Substitutions in a nanobody against a single-stranded DNA-binding protein

The starting design is a nanobody (VHH) with this sequence: DVQLQESGGGLVQAGGSLRLSCAASGSISGFREVGWWRQAPGKEREFVARIIAGVYTKLADSVKGRFTISIDSAENTLALQMNRLKPEDTAVYYCFAIDYGSYWGQGTQVTVSS

Its target is a single-stranded DNA-binding protein from Hyphomicrobiales: MSIRNCAEFHIIGNVANIAKLEKVTKVTIAANLRTKKNNNWEDDPHFNTVNIWDKADREYIDGHIQKGDLVRAIGRVRESSYQDANGEKHYVVDLHAKDFARLAKKGE

Predicted structure:
Amino acid sequence: MSIRNCAEFHIIGNVANIAKLEKVTKVTIAANLRTKKNNNWEDDPHFNTVNIWDKADREYIDGHIQKGDLVRAIGRVRESSYQDANGEKHYVVDLHAKDFARLAKKGE
Amino acid sequence: DVQLQESGGGLVQAGGSLRLSCAASGSISGFREVGWWRQAPGKEREFVARIIAGVYTKLADSVKGRFTISIDSAENTLALQMNRLKPEDTAVYYCFAIDYGSYWGQGTQVTVSS
């Protein structure tokens, strides 16, 4: 058995946006990583968009997840590319969710 | 399949204004790029305006200061506000969206009379 390669992400944060496309649901998660600036701690929100392809997970999100909910996403990191409207190639990081869960509902 | 439908084209006098709208079958905020191209008779398609990652707006030099591109999340539409129109702006305007694939609308005619 060969050693298994791995490229993974783990994000805990609050839902900033949910976009449903035909075959993928994209959830943007704000992870507030506080930073020290001039001897004071300030909010430093980091936004990452997680792609959910699994049909059951997409249905769960449609029925239960809303902006502001605290969620956890775990999955694979991979570079992909696309051509822009001018035909120029761009490399982007895809976060492909394998596990998506709500940890707390907003305001409750 | 992503479906895009433009509306708001028409005939307008030079100096006038027109607002184009593009409706999408999926959440417009989910695309890596959305924007507008135009094509005048006998010319190649010309970039007009785009929004990258929902936040970064880019406009062609020929329309800066006159056109504004925006997303209306409540209506799930992409808009192009066109002010101080010139005869050179006469073209078919196409909405586009880019993510894993590239998608285009059917186009809407804008005609600017002198």
């Amino acid at each position: 058995m060969s050693i298994r390669n791995c490229a993974e992400f783990h994000i805990i944060g609050n839902v900033a946006n949910i976009a449903k496309l035909e075959k993928v649901t994209k959830v943007t998660i704000a992870a507030n990583l506080r930073t020290k600036k001039n001897n004071n701690w300030e909010d430093d929100p980091h936004f990452n968009t997680v792609n959910i392809w699994d049909k059951a997970d997409r249905e769960y999100i449609d029925g239960h997840i809303q902006k502001g909910d605290l969620v956890r996403a775990i999955g694979r990191v991979r570079e992909s590319s696309y051509q822009d409207a001018n035909g120029e190639k761009h490399y982007v990081v895809d976060l492909h969710a394998k596990d998506f869960a709500r940890l707390a509902k907003k305001g409750e | 399949d992503v479906q895009l439908q433009e509306s708001g084209g028409g005939l307008v006098q030079a100096g006038g204004s027109l607002r184009l709208s593009c409706a999408a079958s999926g959440s417009i905020s989910g695309f890596r790029e959305v924007g507008w191209w135009r094509q005048a008779p006998g010319k190649e398609r010309e970039f007009v305006a785009r929004i990258i990652a929902g936040v970064y707006t880019k406009l062609a030099d020929s329309v800066k200061g006159r056109f504004t591109i925006s997303i209306d999340s409540a209506e799930n539409t992409l808009a192009l506000q066109m002010n101080r129109l010139k005869p050179e702006d006469t073209a078919v305007y196409y909405c586009f969206a880019i993510d894993y694939g590239s998608y285009w609308g059917q186009g809407t005619q804008v005609t600017v009379s002198s």

Every structure and outcome here comes from computer prediction, and nothing is measured in an assay. Numbering is sequential along each chain, and residues belong to the nanobody unless marked as the target's.

CDR1 lies along target residues 17 to 26, with Ser27 pairing backbone to backbone with target Lys20. Arg32, Glu33 and CDR3's Ile98 gather around target Tyr82. Arg50 in CDR2 forms a salt bridge with target Asp84, and framework Trp37 rests against target Ala85. Each variant is built on and compared with the reference, the best design so far.

1. In CDR1, p.Gly26Trp replaces a glycine that grazes target Lys20 and Leu21, while p.Ser29Thr alters a serine hydrogen-bonded to target Asn17. The variant scores above the starting design and becomes the reference. Trp26 lies against target Lys20, Leu21 and Glu22, and Thr29 keeps the hydrogen bond. The broad indole plausibly adds buried surface, although neither substitution is tested alone.

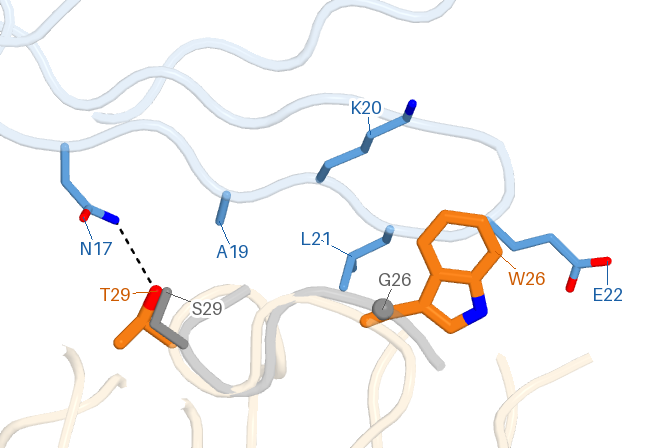
The substitutions p.Gly26Trp and p.Ser29Thr near target Asn17, Lys20, Leu21 and Glu22, with old side chains gray, new ones orange and target residues blue. Throughout, dashed lines are the polar contacts of just the one model drawn; some don't hold up in repeat predictions, and the text doesn't count them.

2. Next come p.Arg32Ser and p.Tyr100Val. Arg32 touches target Tyr82 and pairs with target Asp94, close to the like charge of target Lys26. Tyr100, in CDR3, meets target Trp53 and hydrogen-bonds to target Asp94. This pair scores far below the reference. No reliable pose emerges, perhaps because shrinking two large side chains removes too much interface.

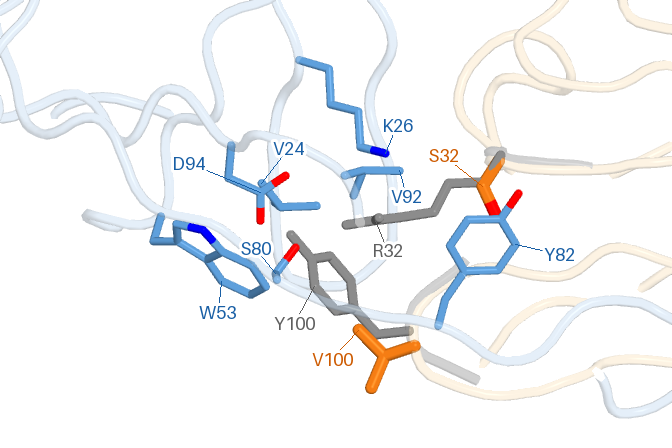
The substitutions p.Arg32Ser and p.Tyr100Val, overlaid on the reference pose near target Trp53, Tyr82 and Asp94.

3. With p.Arg32Phe, the same arginine becomes aromatic, while p.Phe96Ile changes a CDR3 contact with target Ala85. The result scores above the reference, and both substitutions are kept. Phe32 packs against target Tyr82 and Val92, Ile96 still reaches target Ala85, and Tyr100 moves from target Trp53 to target Ser80 and Ser81. Nonpolar packing and relief of repulsion from target Lys26 may outweigh the lost salt bridge, though Ile96 could also contribute.

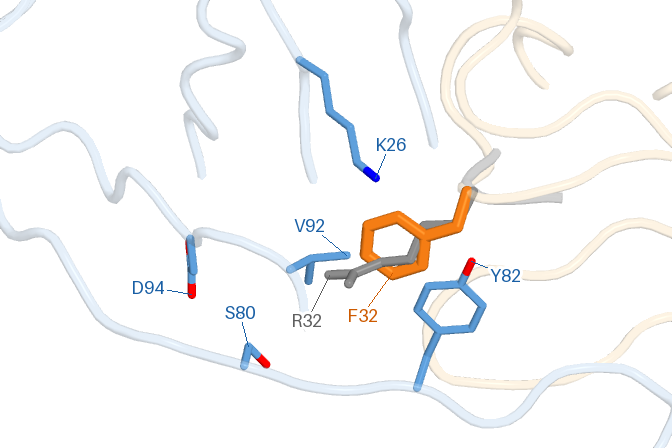
The substitution p.Arg32Phe among target Lys26, Tyr82, Val92 and Asp94.

4. The substitution p.Phe31Tyr adds a hydroxyl to a CDR1 ring resting on target Leu21. It scores above the reference and is carried forward. Tyr31 touches the same leucine, so the contacts do not explain the gain.

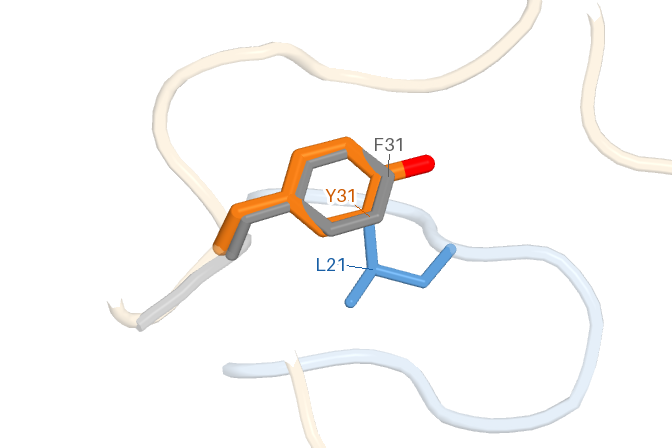
The substitution p.Phe31Tyr beside target Leu21.

5. In CDR3, p.Asp99Asn neutralizes a side chain that now only brushes target Leu21 and Tyr82. The variant scores about level with the reference, which stays unchanged. Asn99 contacts target Leu21 and hydrogen-bonds to target Lys26, while Tyr100 loses its packing against target Ser80. These small changes may cancel.

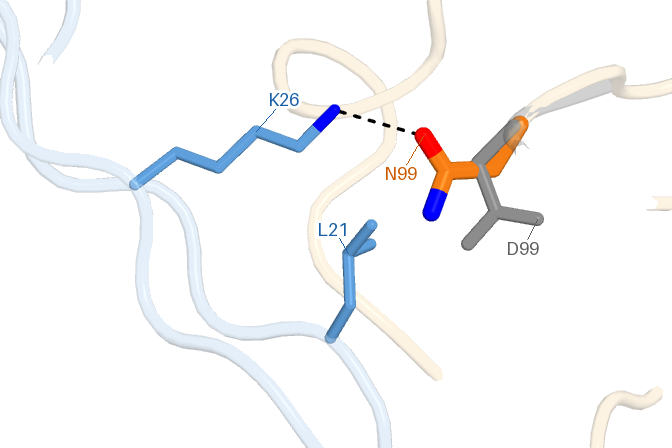
The substitution p.Asp99Asn near target Leu21 and Lys26.

6. Further along CDR3, p.Ser102Arg replaces a serine in slight contact with target Gln83. This scores far below the reference. The nanobody can no longer be placed with confidence; possibly a long, charged side chain does not fit at this edge.

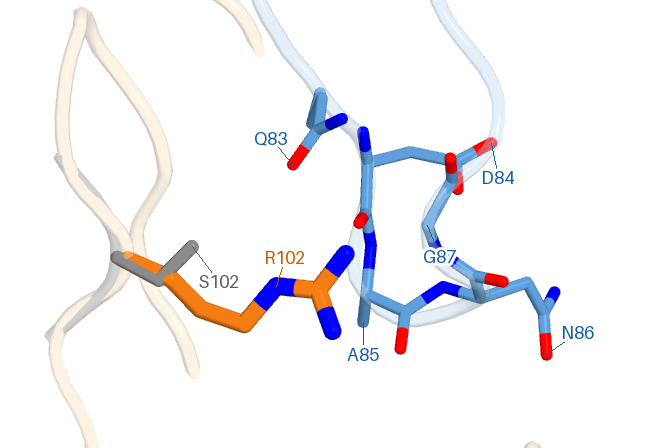
The substitution p.Ser102Arg, overlaid on the reference pose beside target Gln83 through Gly87.

7. Here p.Ser27Gly removes a side chain that touches target Ala19 and Lys20 and hydrogen-bonds to the latter's backbone, while p.Arg50Tyr replaces the salt-bridge partner of target Asp84. Together they score far below the reference. The pose is uncertain, and either the loss of polar anchors or a more flexible CDR1 could be responsible.

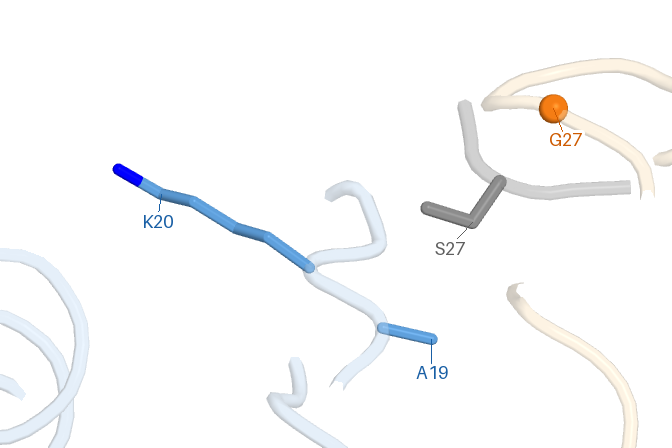
The substitution p.Ser27Gly next to target Ala19 and Lys20.

8. Two CDR3 neighbors change through p.Ile98Leu and p.Asp99Pro. Ile98 sits against target Tyr82, Asp84 and Ala85, whereas Asp99 makes only glancing contacts. The variant falls far below the reference and has no dependable pose. Proline may distort the loop, or leucine's different branching may fit poorly.

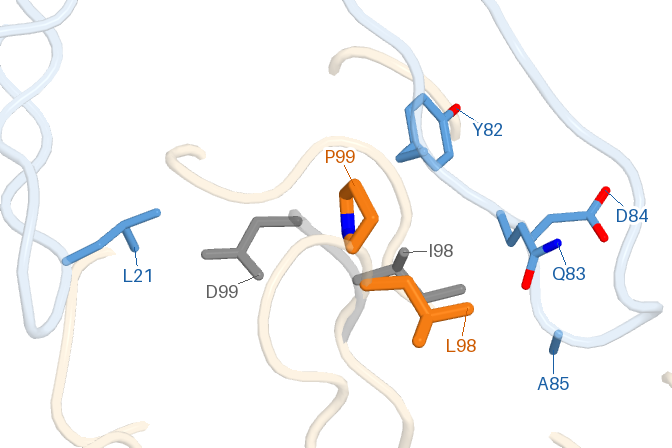
The substitutions p.Ile98Leu and p.Asp99Pro, overlaid on the reference pose near target Leu21, Tyr82, Asp84 and Ala85.

9. Alone, p.Ile98Asn puts a polar amide where isoleucine meets target Tyr82, Asp84 and Ala85. It scores far below the reference. Asn98 merely skims target residues 83 to 85, and Tyr100 shifts from target Ser80 and Ser81 to target Trp53. Nonpolar packing at position 98 appears important, and a regained salt bridge between Asp99 and target Lys26 does not compensate.

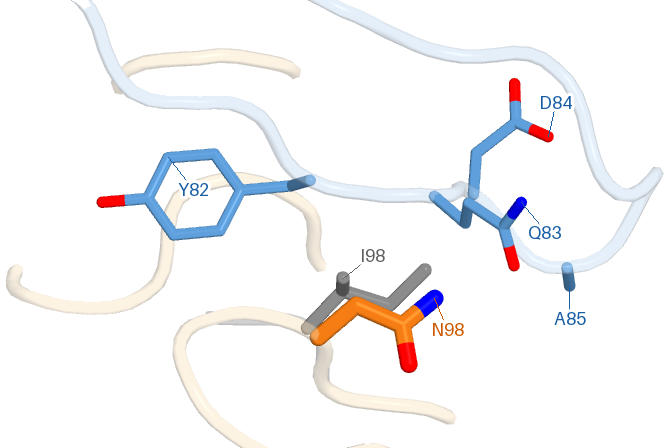
The substitution p.Ile98Asn beside target Tyr82 through Ala85.

10. Two starting residues return with p.Trp26Gly and p.Ile96Phe. Trp26 covers target Lys20, Leu21 and Glu22, while Ile96 now scarcely reaches target Ala85. The combination scores below the reference. Phe96 packs against that alanine, but Gly26 makes little contact. Losing the indole is a likely cost, although Tyr100 also loses its packing against target Ser80 and Ser81.

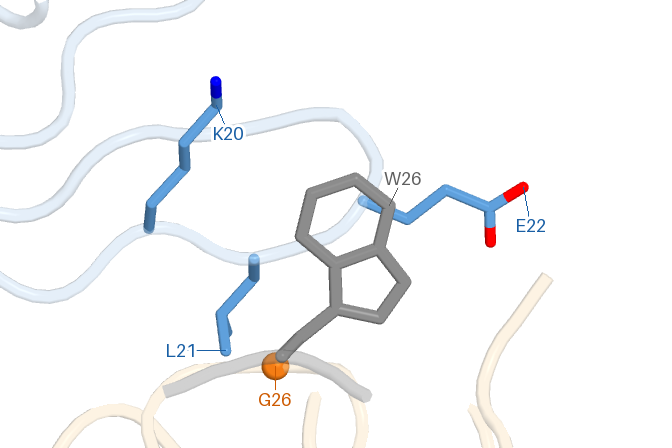
The substitution p.Trp26Gly at target Lys20, Leu21 and Glu22.

11. In CDR1, p.Trp26Ile and p.Ser27Asp change the pair that spans target Ala19 to Glu22 and hydrogen-bonds to target Lys20. The outcome is far below the reference. Ile26 retains only target Leu21, Asp27 only target Ala19, and both hydrogen bonds disappear. Reduced packing and lost backbone pairing could each contribute.

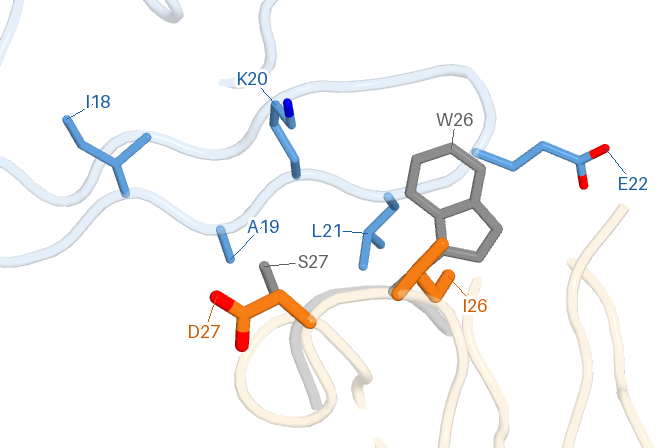
The substitutions p.Trp26Ile and p.Ser27Asp along target Ile18 through Glu22.

12. This variant combines p.Phe32Lys, at the contact with target Tyr82 and Val92, with p.Ile98Leu, at the contact with target Tyr82, Asp84 and Ala85. It scores far below the reference. Lys32 keeps both neighbors but brings positive charge near target Lys26, Leu98 misses target Ala85, and Glu33 leaves target Tyr82. Repulsion and altered shape are both plausible causes.

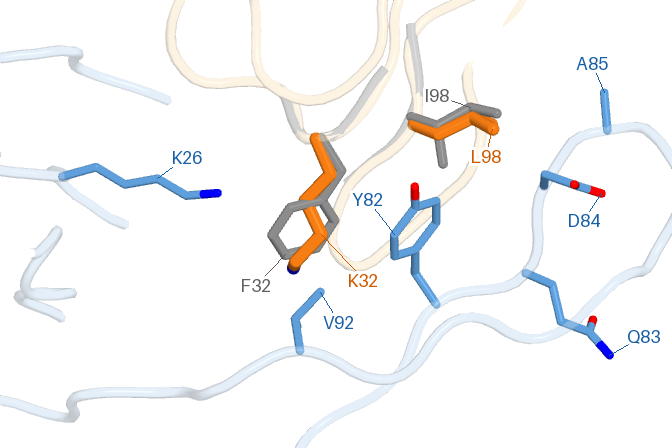
The substitutions p.Phe32Lys and p.Ile98Leu among target Lys26, Tyr82, Ala85 and Val92.

13. Now p.Trp26Gly removes the ring lying over target residues 20 to 22, and p.Asp99Glu lengthens a lightly engaged acid. The pair ends up below the reference. Glu99 forms a salt bridge with target Lys26, while Gly26 hardly meets the target. Both variants that restore Gly26 lose ground, which suggests that the tryptophan matters.

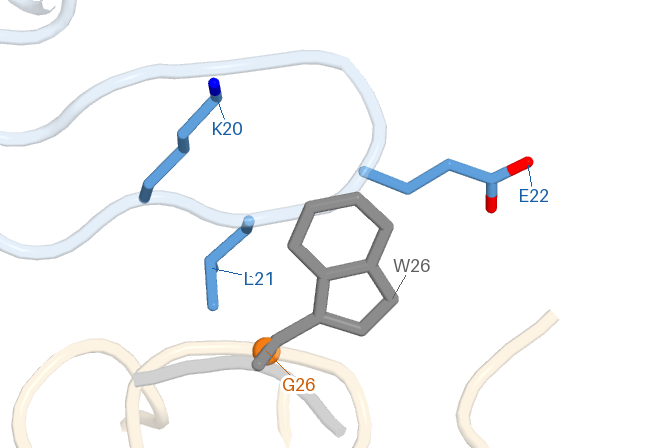
The substitution p.Trp26Gly beside target Lys20, Leu21 and Glu22.

14. The substitution p.Gly30Arg adds a long side chain where the CDR1 backbone hydrogen-bonds to target Lys26. The variant scores far below the reference. With no trustworthy pose, the cause is uncertain: crowding, repulsion from that lysine or loss of a backbone shape that glycine permits.

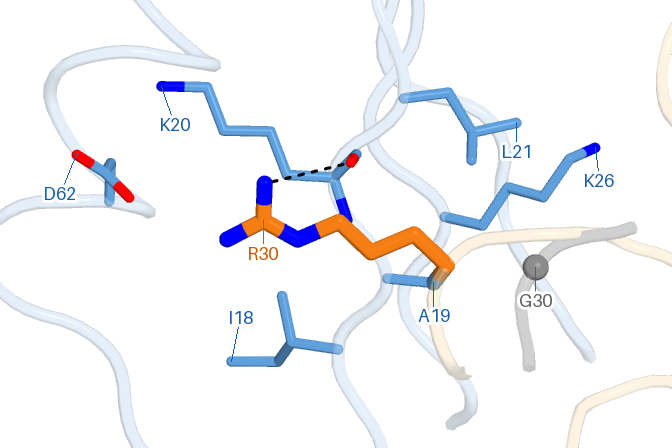
The substitution p.Gly30Arg near target Ala19, Leu21, Lys26 and Asp62.

15. With p.Glu33Ile, a nonpolar residue replaces a CDR1 acid that packs against and hydrogen-bonds to target Tyr82 but lies near the like charge of target Asp84. The result is far below the reference. Ile33 meets target His90 instead, Arg50 loses its salt bridge, and Ile98 leaves target Tyr82 and Ala85. Glu33 may therefore help align this whole patch.

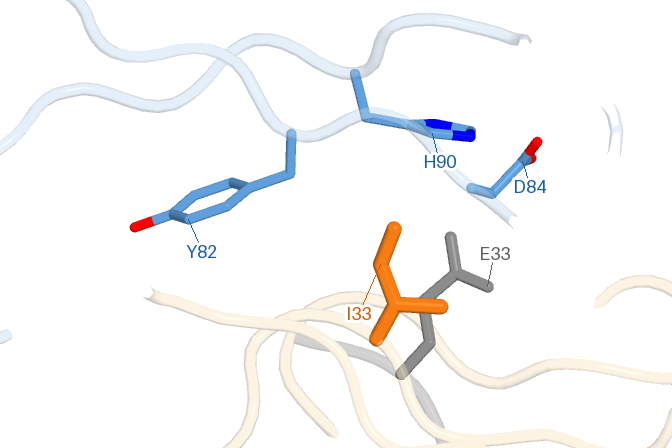
The substitution p.Glu33Ile with target Tyr82, Asp84 and His90.

16. In CDR3, p.Ile96Pro changes a residue grazing target Ala85, and p.Tyr100Phe removes the hydroxyl from a ring against target Ser80 and Ser81. This variant scores far below the reference. Pro96 has no consistent target contact, and Phe100 only brushes target residues 80 to 82. Proline may disturb the loop's base, or the hydroxyl may help seat the ring.

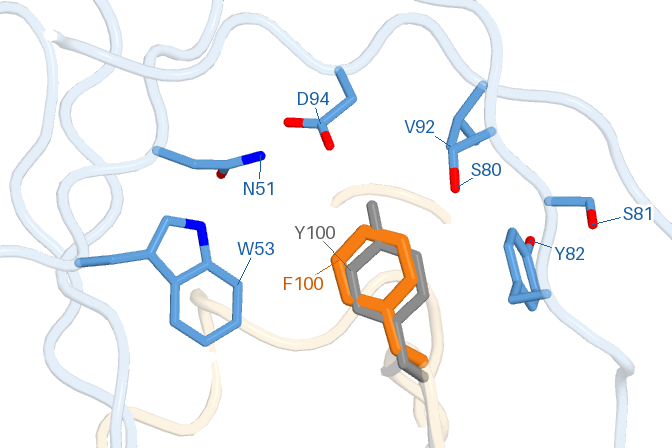
The substitution p.Tyr100Phe near target Trp53, Ser80, Ser81 and Tyr82.

The best design is variant 4, which carries p.Gly26Trp, p.Ser29Thr, p.Phe31Tyr, p.Arg32Phe and p.Phe96Ile. It scores far above the starting design, and its interface is predicted with confidence.

Its sequence is: DVQLQESGGGLVQAGGSLRLSCAASWSITGYFEVGWWRQAPGKEREFVARIIAGVYTKLADSVKGRFTISIDSAENTLALQMNRLKPEDTAVYYCIAIDYGSYWGQGTQVTVSS

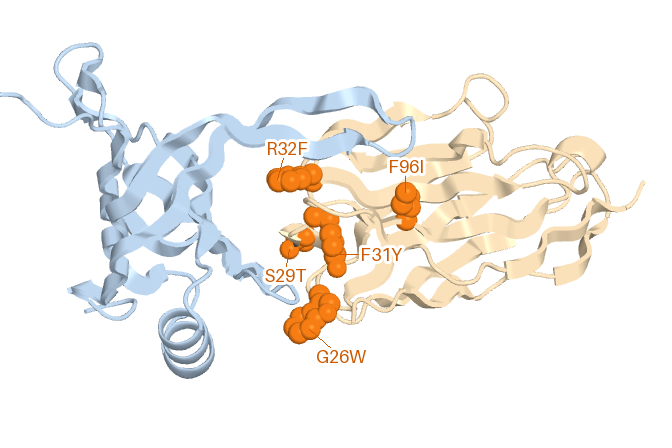
The final complex, with the target pale blue, the nanobody pale orange and side chains that differ from the start as orange spheres.

The predictions favor a binder that holds two patches of this target. Along target residues 19 to 26, they favor a broad aromatic at position 26, a serine at 27 that bonds to the target backbone, glycine at 30 and tyrosine at 31. Around target Tyr82, they favor an uncharged aromatic at 32, a hydrogen-bonding glutamate at 33 and a nonpolar, beta-branched isoleucine at 98, flanked by Arg50 at target Asp84 and Tyr100 at target Ser80 and Ser81. Single substitutions support the choices at 30, 31, 33 and 98, while the others rest on paired changes.

The same predictions argue against arginine at 30 or 102 and, less certainly, against positive charge at 32 or proline at 96 or 99. A new salt bridge from position 99 is not expected to make up for packing lost elsewhere.